A binder to this site on a branched-chain amino acid aminotransferase from Bacillales had to accommodate two kinds of chemistry side by side: loops rich in acidic and small polar residues, and nonpolar side chains on the neighboring strands. The binder was an antibody Fv, numbered here sequentially along each chain. All structures and outcomes were computed, and none was verified by experiment.

Target sequence: MKFHLLGEKTKVEIDVLAREYPNSSDYWDGNWVISNVKVEIPGYYVDFNASLRTDDIRDFVNDLKSMNRYLTGKAILKNLESFIHFEGEMDKLGHIDWSGETCYPAGSGAVLTFEFVSNQSYLEDLIKELEDITYVYPVIGES

Starting design: VH: QVQLVQSGAEVKKPGSSVKVSCKASGGSFTQDWIHWVRQAPGQGLEWIGRIFPEFDYINYNQKFKGRATITADKSTSTAYMELSSLRSEDTAVYYCARVYYEDNELYNYWGQGTLVTVSS VL: QIQLTQSPSSLSASVGDRVTITCSASSSKGKLYWYQQKPGKAPKAWIYYASRLASGVPSRFSGSGSGTDYTLTISSLQPEDFATYYCQQDKDLLSTFGGGTKVEIK

The predicted pose of the binder on its target:
Amino acid sequence: MKFHLLGEKTKVEIDVLAREYPNSSDYWDGNWVISNVKVEIPGYYVDFNASLRTDDIRDFVNDLKSMNRYLTGKAILKNLESFIHFEGEMDKLGHIDWSGETCYPAGSGAVLTFEFVSNQSYLEDLIKELEDITYVYPVIGES
Amino acid sequence: QVQLVQSGAEVKKPGSSVKVSCKASGGSFTQDWIHWVRQAPGQGLEWIGRIFPEFDYINYNQKFKGRATITADKSTSTAYMELSSLRSEDTAVYYCARVYYEDNELYNYWGQGTLVTVSS
Amino acid sequence: QIQLTQSPSSLSASVGDRVTITCSASSSKGKLYWYQQKPGKAPKAWIYYASRLASGVPSRFSGSGSGTDYTLTISSLQPEDFATYYCQQDKDLLSTFGGGTKVEIK
């Protein structure tokens, strides 16, 4: 299941593929999801697999919903293993200023940093994609 | 019961390749991690890599990247590890291990091991 | 790259002794496991998440620690406990084993 961060010349695509431990109800192990990360920017292409967490995705969609409702604020998607860090902030013109970082292998590999701008119409589509993902991959267990 | 049965011992020359098989029975092969670990004679354990067969999602130890190839055949429930450009220091017992949850309990089962001897 | 340092590399002990084995990680980000291996046999998972005993592991075994420093303790050594013990850390989808600690009969 895929979600996208989109700009004029930038595409970030994250494909949530499966739970790493599908028969676990433990909060730690049960919330790892195997995902593919793709980034397309002028002159650069990223394609790697990553373990992400459903609780990080949940927190991200909640930030985006607040941003969309109040037309202000910041949304952050980062992961414990340090594969990705994406941060979007709504500006006073109603655009979202994104900064992105990928690191592969996580924590020690090559780092790609980039920036792009999107608008509120992309925000509504992103929230829809993430709501579909969090419905299929809810946070399980309690921390 | 979960069982992992590995291919038999092999003797190889330096510069050649070896492909070790690991056949799984019991449980769900495609939704489990299969790990590869080796142990040189009288030495400790060394992790080679792992595969999640459903998506061919593979992670390698950087030491073996470029020489090790991990694959899986879902139709036969068999994982494979191929090591190329063999050297004398690659002489080891090679293990596969299956890691999964059942009823919220974590299990970690190992194959019997495959001795690979690299000699001139 | 994760590095795990186990100490001691070997020890000799008598039945009934208290035994402590240490594992130091170069990174505090990771899940730590312990394995028991007897000669000629594949390793067995022994302790998960630094402190949770695998099914069937006797209560005389315990694990503790956090961050970079971890211990495996046997409160009263039994004849079946003579083996080599390995720590392992998973981090960033990569796994590394410690060098092992051989527990021998005195």

Each step was compared with the baseline, the best design up to that point. With light-chain p.Asp92Tyr, in CDR-L3, binding was predicted to be far better than that of the starting design. The aspartate had packed against target Glu81 and Ala106, placing its negative charge near that of the glutamate. Tyrosine kept this packing and the backbone hydrogen bond to Glu81, and also reached target Gly107. Relief of charge repulsion and broader packing may both have contributed. The mutation was carried forward.

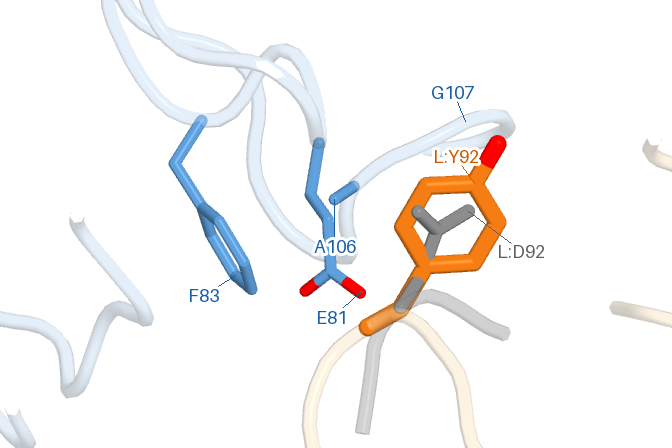
Light-chain p.Asp92Tyr, with the old side chain in gray, the new one in orange, and target Glu81, Phe83, Ala106 and Gly107 in blue. These views use one predicted model apiece and draw its polar contacts as dashes; the description keeps to bonds found in a majority of the models.

Upon heavy-chain p.Tyr101His, in CDR-H3, the complex was predicted to form less readily. The tyrosine had lain against target Tyr21, Asn23, Ser24 and Asp29 and hydrogen-bonded to Asp29. Histidine preserved that bond but packed only against Ser24, suggesting that the polar contact could not stand in for the larger ring. The baseline was kept.

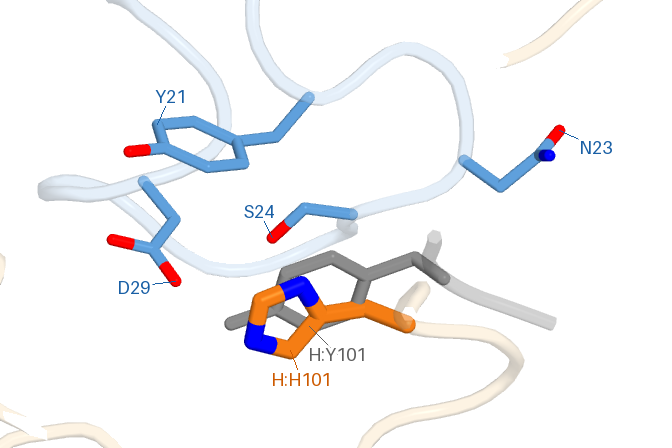
Heavy-chain p.Tyr101His beside target Tyr21, Asn23, Ser24 and Asp29.

Heavy-chain p.Tyr101Leu was modelled as a probable impairment and was set aside. Leucine likewise packed only against target Ser24, and it had no polar group for Asp29. Hydrophobicity alone seemed insufficient here, although contacts elsewhere also rearranged, as they had with histidine.

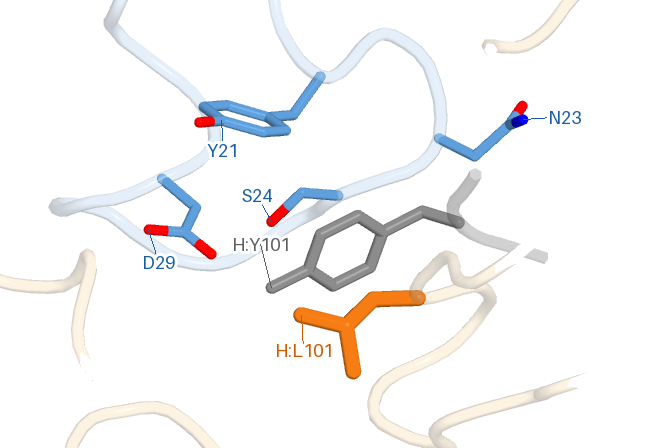
Heavy-chain p.Tyr101Leu beside target Tyr21, Asn23, Ser24 and Asp29.

Computationally, the binder carrying heavy-chain p.Tyr101Ala bound far less favorably than the baseline. It could not be placed reliably on the target, so its contacts were unknown. Losing both the hydrogen-bonding group and most of the side chain plausibly explained why it fared worse than histidine or leucine.

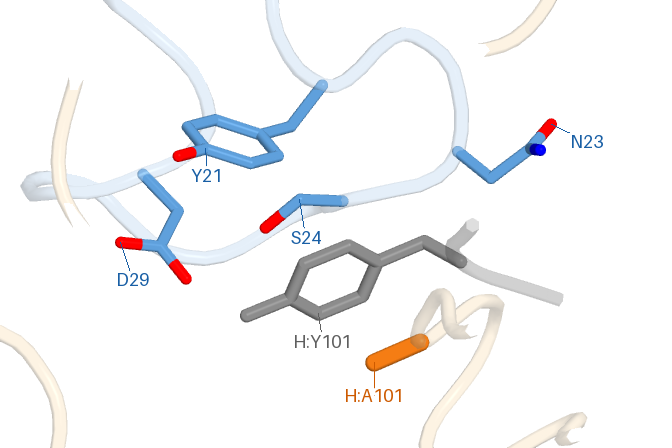
Heavy-chain p.Tyr101Ala beside target Tyr21, Asn23, Ser24 and Asp29.

With heavy-chain p.Arg50Lys, in CDR-H2, binding was expected to be much poorer. Arginine had formed a salt bridge with target Glu20, which lysine only grazed. Because the charge was conserved, the reach and geometry of the guanidinium group probably mattered, and arginine was retained.

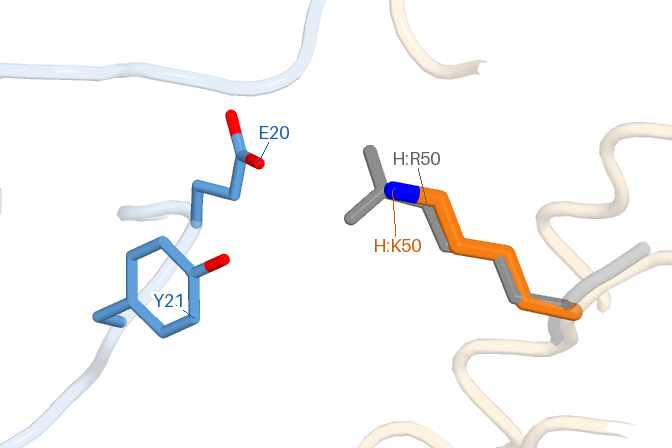
Heavy-chain p.Arg50Lys with target Glu20 and Tyr21.

Upon heavy-chain p.Tyr57Ser, also in CDR-H2, the modelled complex formed far less readily. In the baseline, the tyrosine covered target Leu17, Ile34, Ser35 and Asn49 and hydrogen-bonded to the backbone of target Ser35 and Ala50. The variant had no dependable binding geometry. Serine kept a hydroxyl but was presumably too short to span this surface.

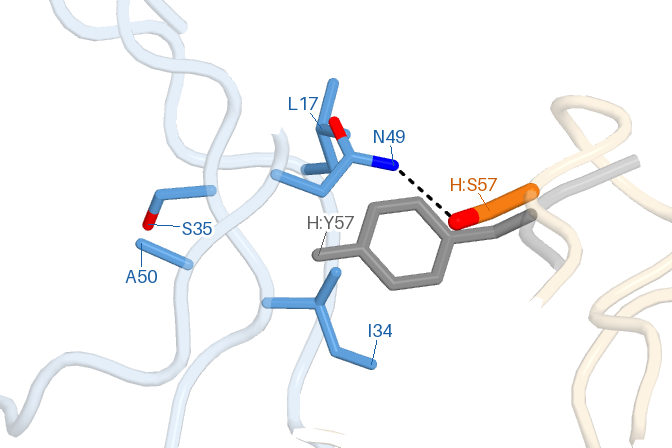
Heavy-chain p.Tyr57Ser with target Leu17, Ile34, Ser35, Asn49 and Ala50.

Heavy-chain p.Phe52Val was computed to be a severe impairment. This CDR-H2 phenylalanine had rested on target Ala18 and Ile34, a nonpolar patch on the strands. With valine, the position of the binder became uncertain. The short, branched side chain may have left that patch poorly covered.

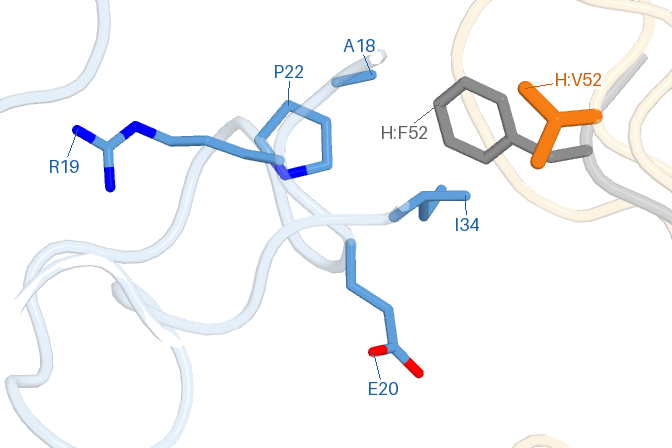
Heavy-chain p.Phe52Val with target Ala18, Arg19, Glu20, Pro22 and Ile34.

In the calculations, the binder carrying heavy-chain p.Tyr57Asp bound much less favorably than the baseline. No trustworthy arrangement of the complex emerged. Aspartate removed the ring and would have brought a charge toward target Leu17 and Ile34, although the serine result suggested that loss of the ring was damaging enough.

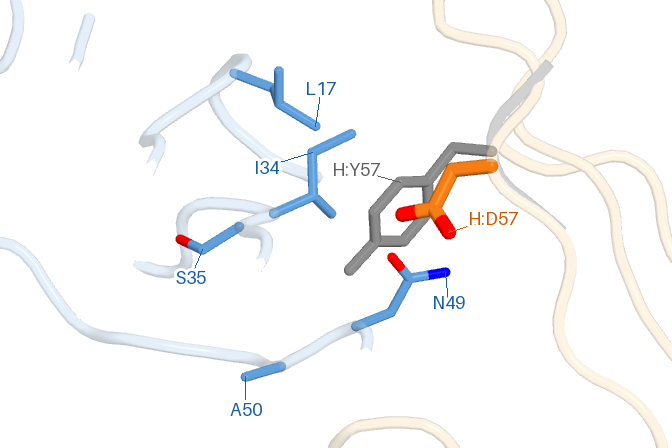
Heavy-chain p.Tyr57Asp, laid onto the earlier design's pose, with target Leu17, Ile34, Ser35, Asn49 and Ala50.

With heavy-chain p.Trp33Ser, in CDR-H1, predicted binding was far poorer. Tryptophan had packed against target Glu20, Tyr21 and Ile34 while hydrogen-bonding to the Glu20 backbone. The variant could not be positioned with confidence. An indole combines a broad face with a hydrogen-bond donor, and serine was unlikely to replace either at that distance.

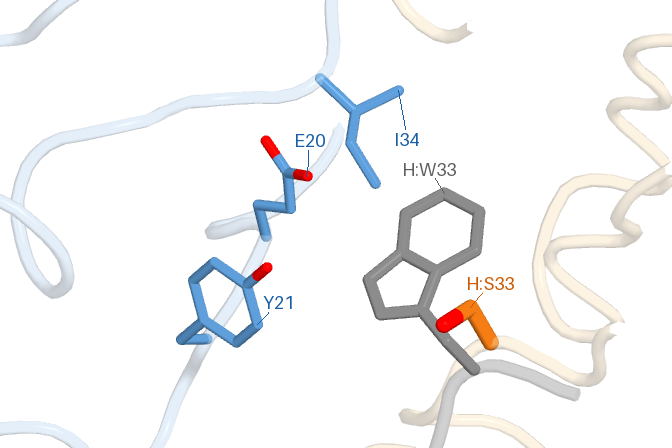
Heavy-chain p.Trp33Ser with target Glu20, Tyr21 and Ile34.

Upon heavy-chain p.Tyr57Asn, the complex was expected to form much less readily, and the baseline again stood. The binding mode was unresolved. A neutral amide thus joined serine and aspartate, supporting the inference that the surface around target Ile34 and Asn49 needed more length and packing area than small polar residues offered.

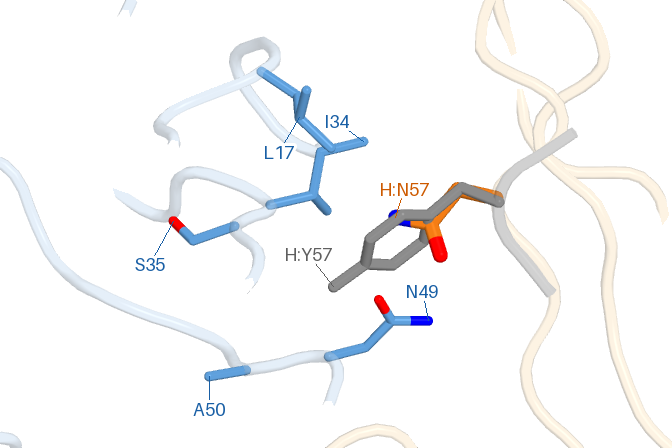
Heavy-chain p.Tyr57Asn, laid onto the earlier design's pose, with target Leu17, Ile34, Ser35, Asn49 and Ala50.

Light-chain p.Asp90Lys, in CDR-L3, was modelled as a probable improvement and entered the baseline. Aspartate had only brushed target Tyr21, and lysine made no persistent target contact, so direct interactions did not explain the gain. The binder shifted, however. Heavy-chain Phe52 gained packing against target Glu20, while heavy-chain Phe55 met target Ile34 and bonded through its backbone to target Asn49. Heavy-chain Trp33 lost its hydrogen bond to target Glu20 and its contact with Ile34, and heavy-chain Tyr57 left target Leu17. The charge reversal may also have suited the acidic site.

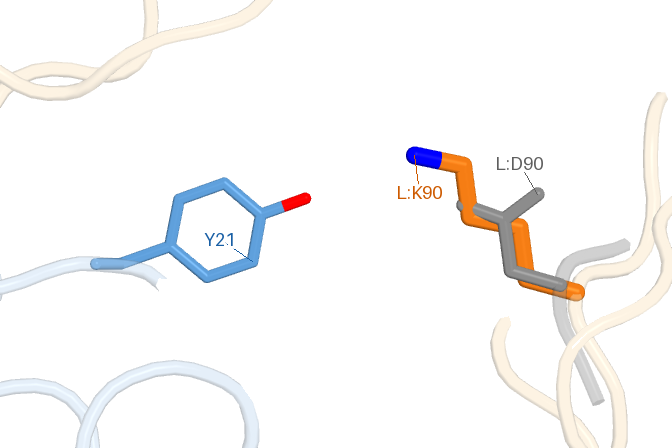
Light-chain p.Asp90Lys near target Tyr21, with the old binder laid onto the new pose.

Computationally, the binder carrying heavy-chain p.Asp103Gly, in CDR-H3, bound more favorably than the baseline. Aspartate had scarcely met target Asn23, whereas the glycine backbone hydrogen-bonded to the backbones of target Asn23 and Ser25 and to the Ser25 side chain. Heavy-chain Asn104 gave up its bonds to those backbones, and heavy-chain Tyr101 lost contact with Asn23. Meanwhile, light-chain Arg52 gained a salt bridge with target Asp26, and light-chain Tyr49 packed against target Trp28. Glycine probably let the loops fit more closely while removing a negative charge. The mutation was carried forward.

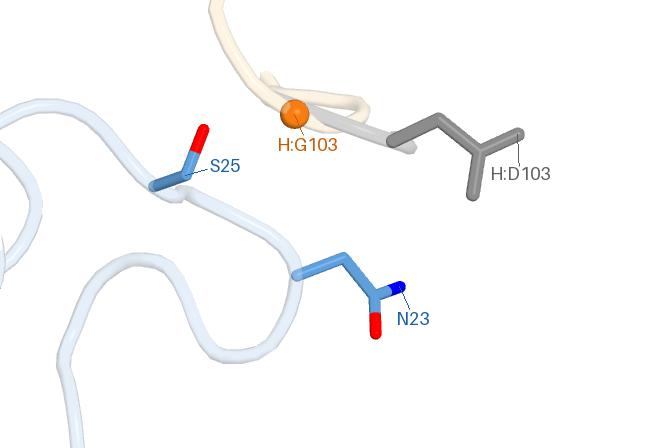
Heavy-chain p.Asp103Gly near target Asn23 and Ser25, with the old binder laid onto the new pose.

With light-chain p.Leu93Lys, in CDR-L3, binding was predicted to be much poorer. Leucine had packed against target Glu81 and Phe83 and bonded to Glu81 through its backbone. Lysine made only glancing contact with these residues and target Ala106, and formed no salt bridge. Nonpolar packing apparently counted for more than an opposite charge near the glutamate, and leucine stayed.

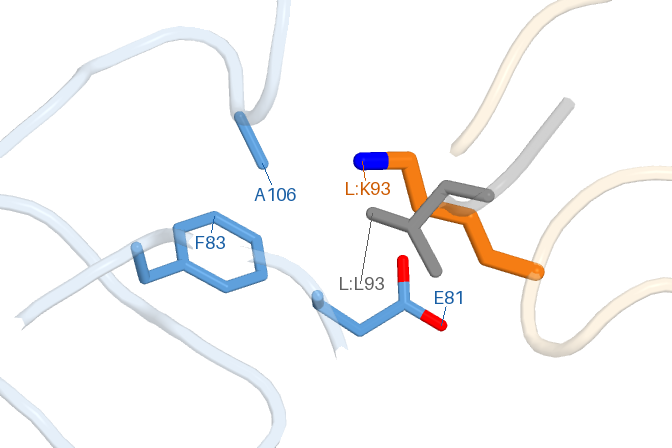
Light-chain p.Leu93Lys with target Glu81, Phe83 and Ala106.

Upon heavy-chain p.Val99Pro, in CDR-H3, the modelled complex formed far less readily. Valine had only skimmed target Tyr21, and proline had no stable target contact. Elsewhere, heavy-chain Tyr101 lost its packing against target Tyr21 and Ser24, and heavy-chain Phe52 left target Glu20, although heavy-chain Glu105 gained a hydrogen bond to target Tyr21. Proline, which restricts the backbone and lacks an amide hydrogen, may have distorted the loop. It was not adopted.

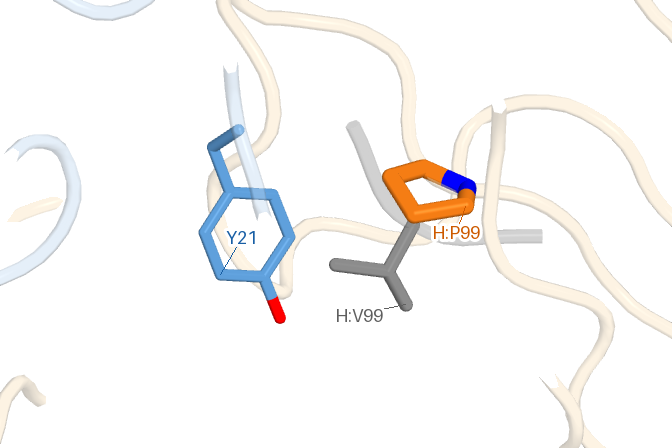
Heavy-chain p.Val99Pro near target Tyr21.

Heavy-chain p.Phe52Trp was computed to be a large impairment and was set aside. Phenylalanine now lay against target Glu20 and Ile34, whereas the tryptophan variant had no reliable placement. Together with the valine result, this suggested a space fitted to a phenyl ring, tolerant of neither much less nor more bulk.

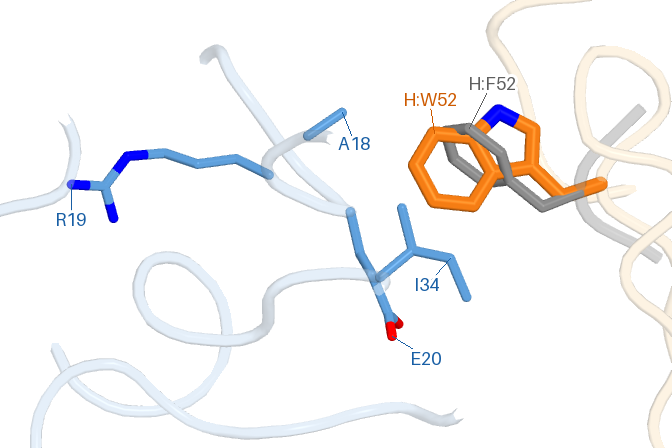
Heavy-chain p.Phe52Trp with target Ala18, Arg19, Glu20 and Ile34.

The best design overall carried light-chain p.Asp92Tyr + light-chain p.Asp90Lys + heavy-chain p.Asp103Gly. It was predicted to bind far better than the starting design, and its interface was modelled with confidence.

Final design: VH: QVQLVQSGAEVKKPGSSVKVSCKASGGSFTQDWIHWVRQAPGQGLEWIGRIFPEFDYINYNQKFKGRATITADKSTSTAYMELSSLRSEDTAVYYCARVYYEGNELYNYWGQGTLVTVSS VL: QIQLTQSPSSLSASVGDRVTITCSASSSKGKLYWYQQKPGKAPKAWIYYASRLASGVPSRFSGSGSGTDYTLTISSLQPEDFATYYCQQKKYLLSTFGGGTKVEIK

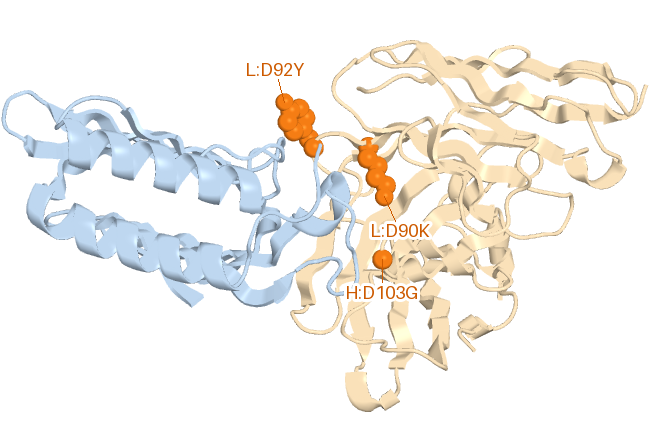
The whole final complex, with the target in pale blue, the binder in pale orange, and the side chains that differ from the start as orange spheres.

The predictions favored an interface carried by heavy-chain aromatics: Trp33 against target Glu20 and Tyr21, Phe52 and Tyr57 around target Ile34, and Tyr101 packed along the target loop and hydrogen-bonded to its Asp29. They also favored heavy-chain Arg50 for the salt bridge to target Glu20, and heavy-chain Gly103 for backbone pairing with target Asn23 and Ser25. Around target Glu81 and Phe83, the preference was for uncharged packing residues, light-chain Tyr92 and Leu93, while lysine was preferred to aspartate at light-chain position 90 despite making no lasting contact.

The predictions disfavored aspartate at light-chain positions 90 and 92 and heavy-chain position 103, consistent with an acidic site. Lysine was no general remedy, however, faring poorly in place of heavy-chain Arg50 or light-chain Leu93. They likewise weighed against shrinking the tested aromatics, enlarging heavy-chain Phe52, and placing proline at heavy-chain position 99.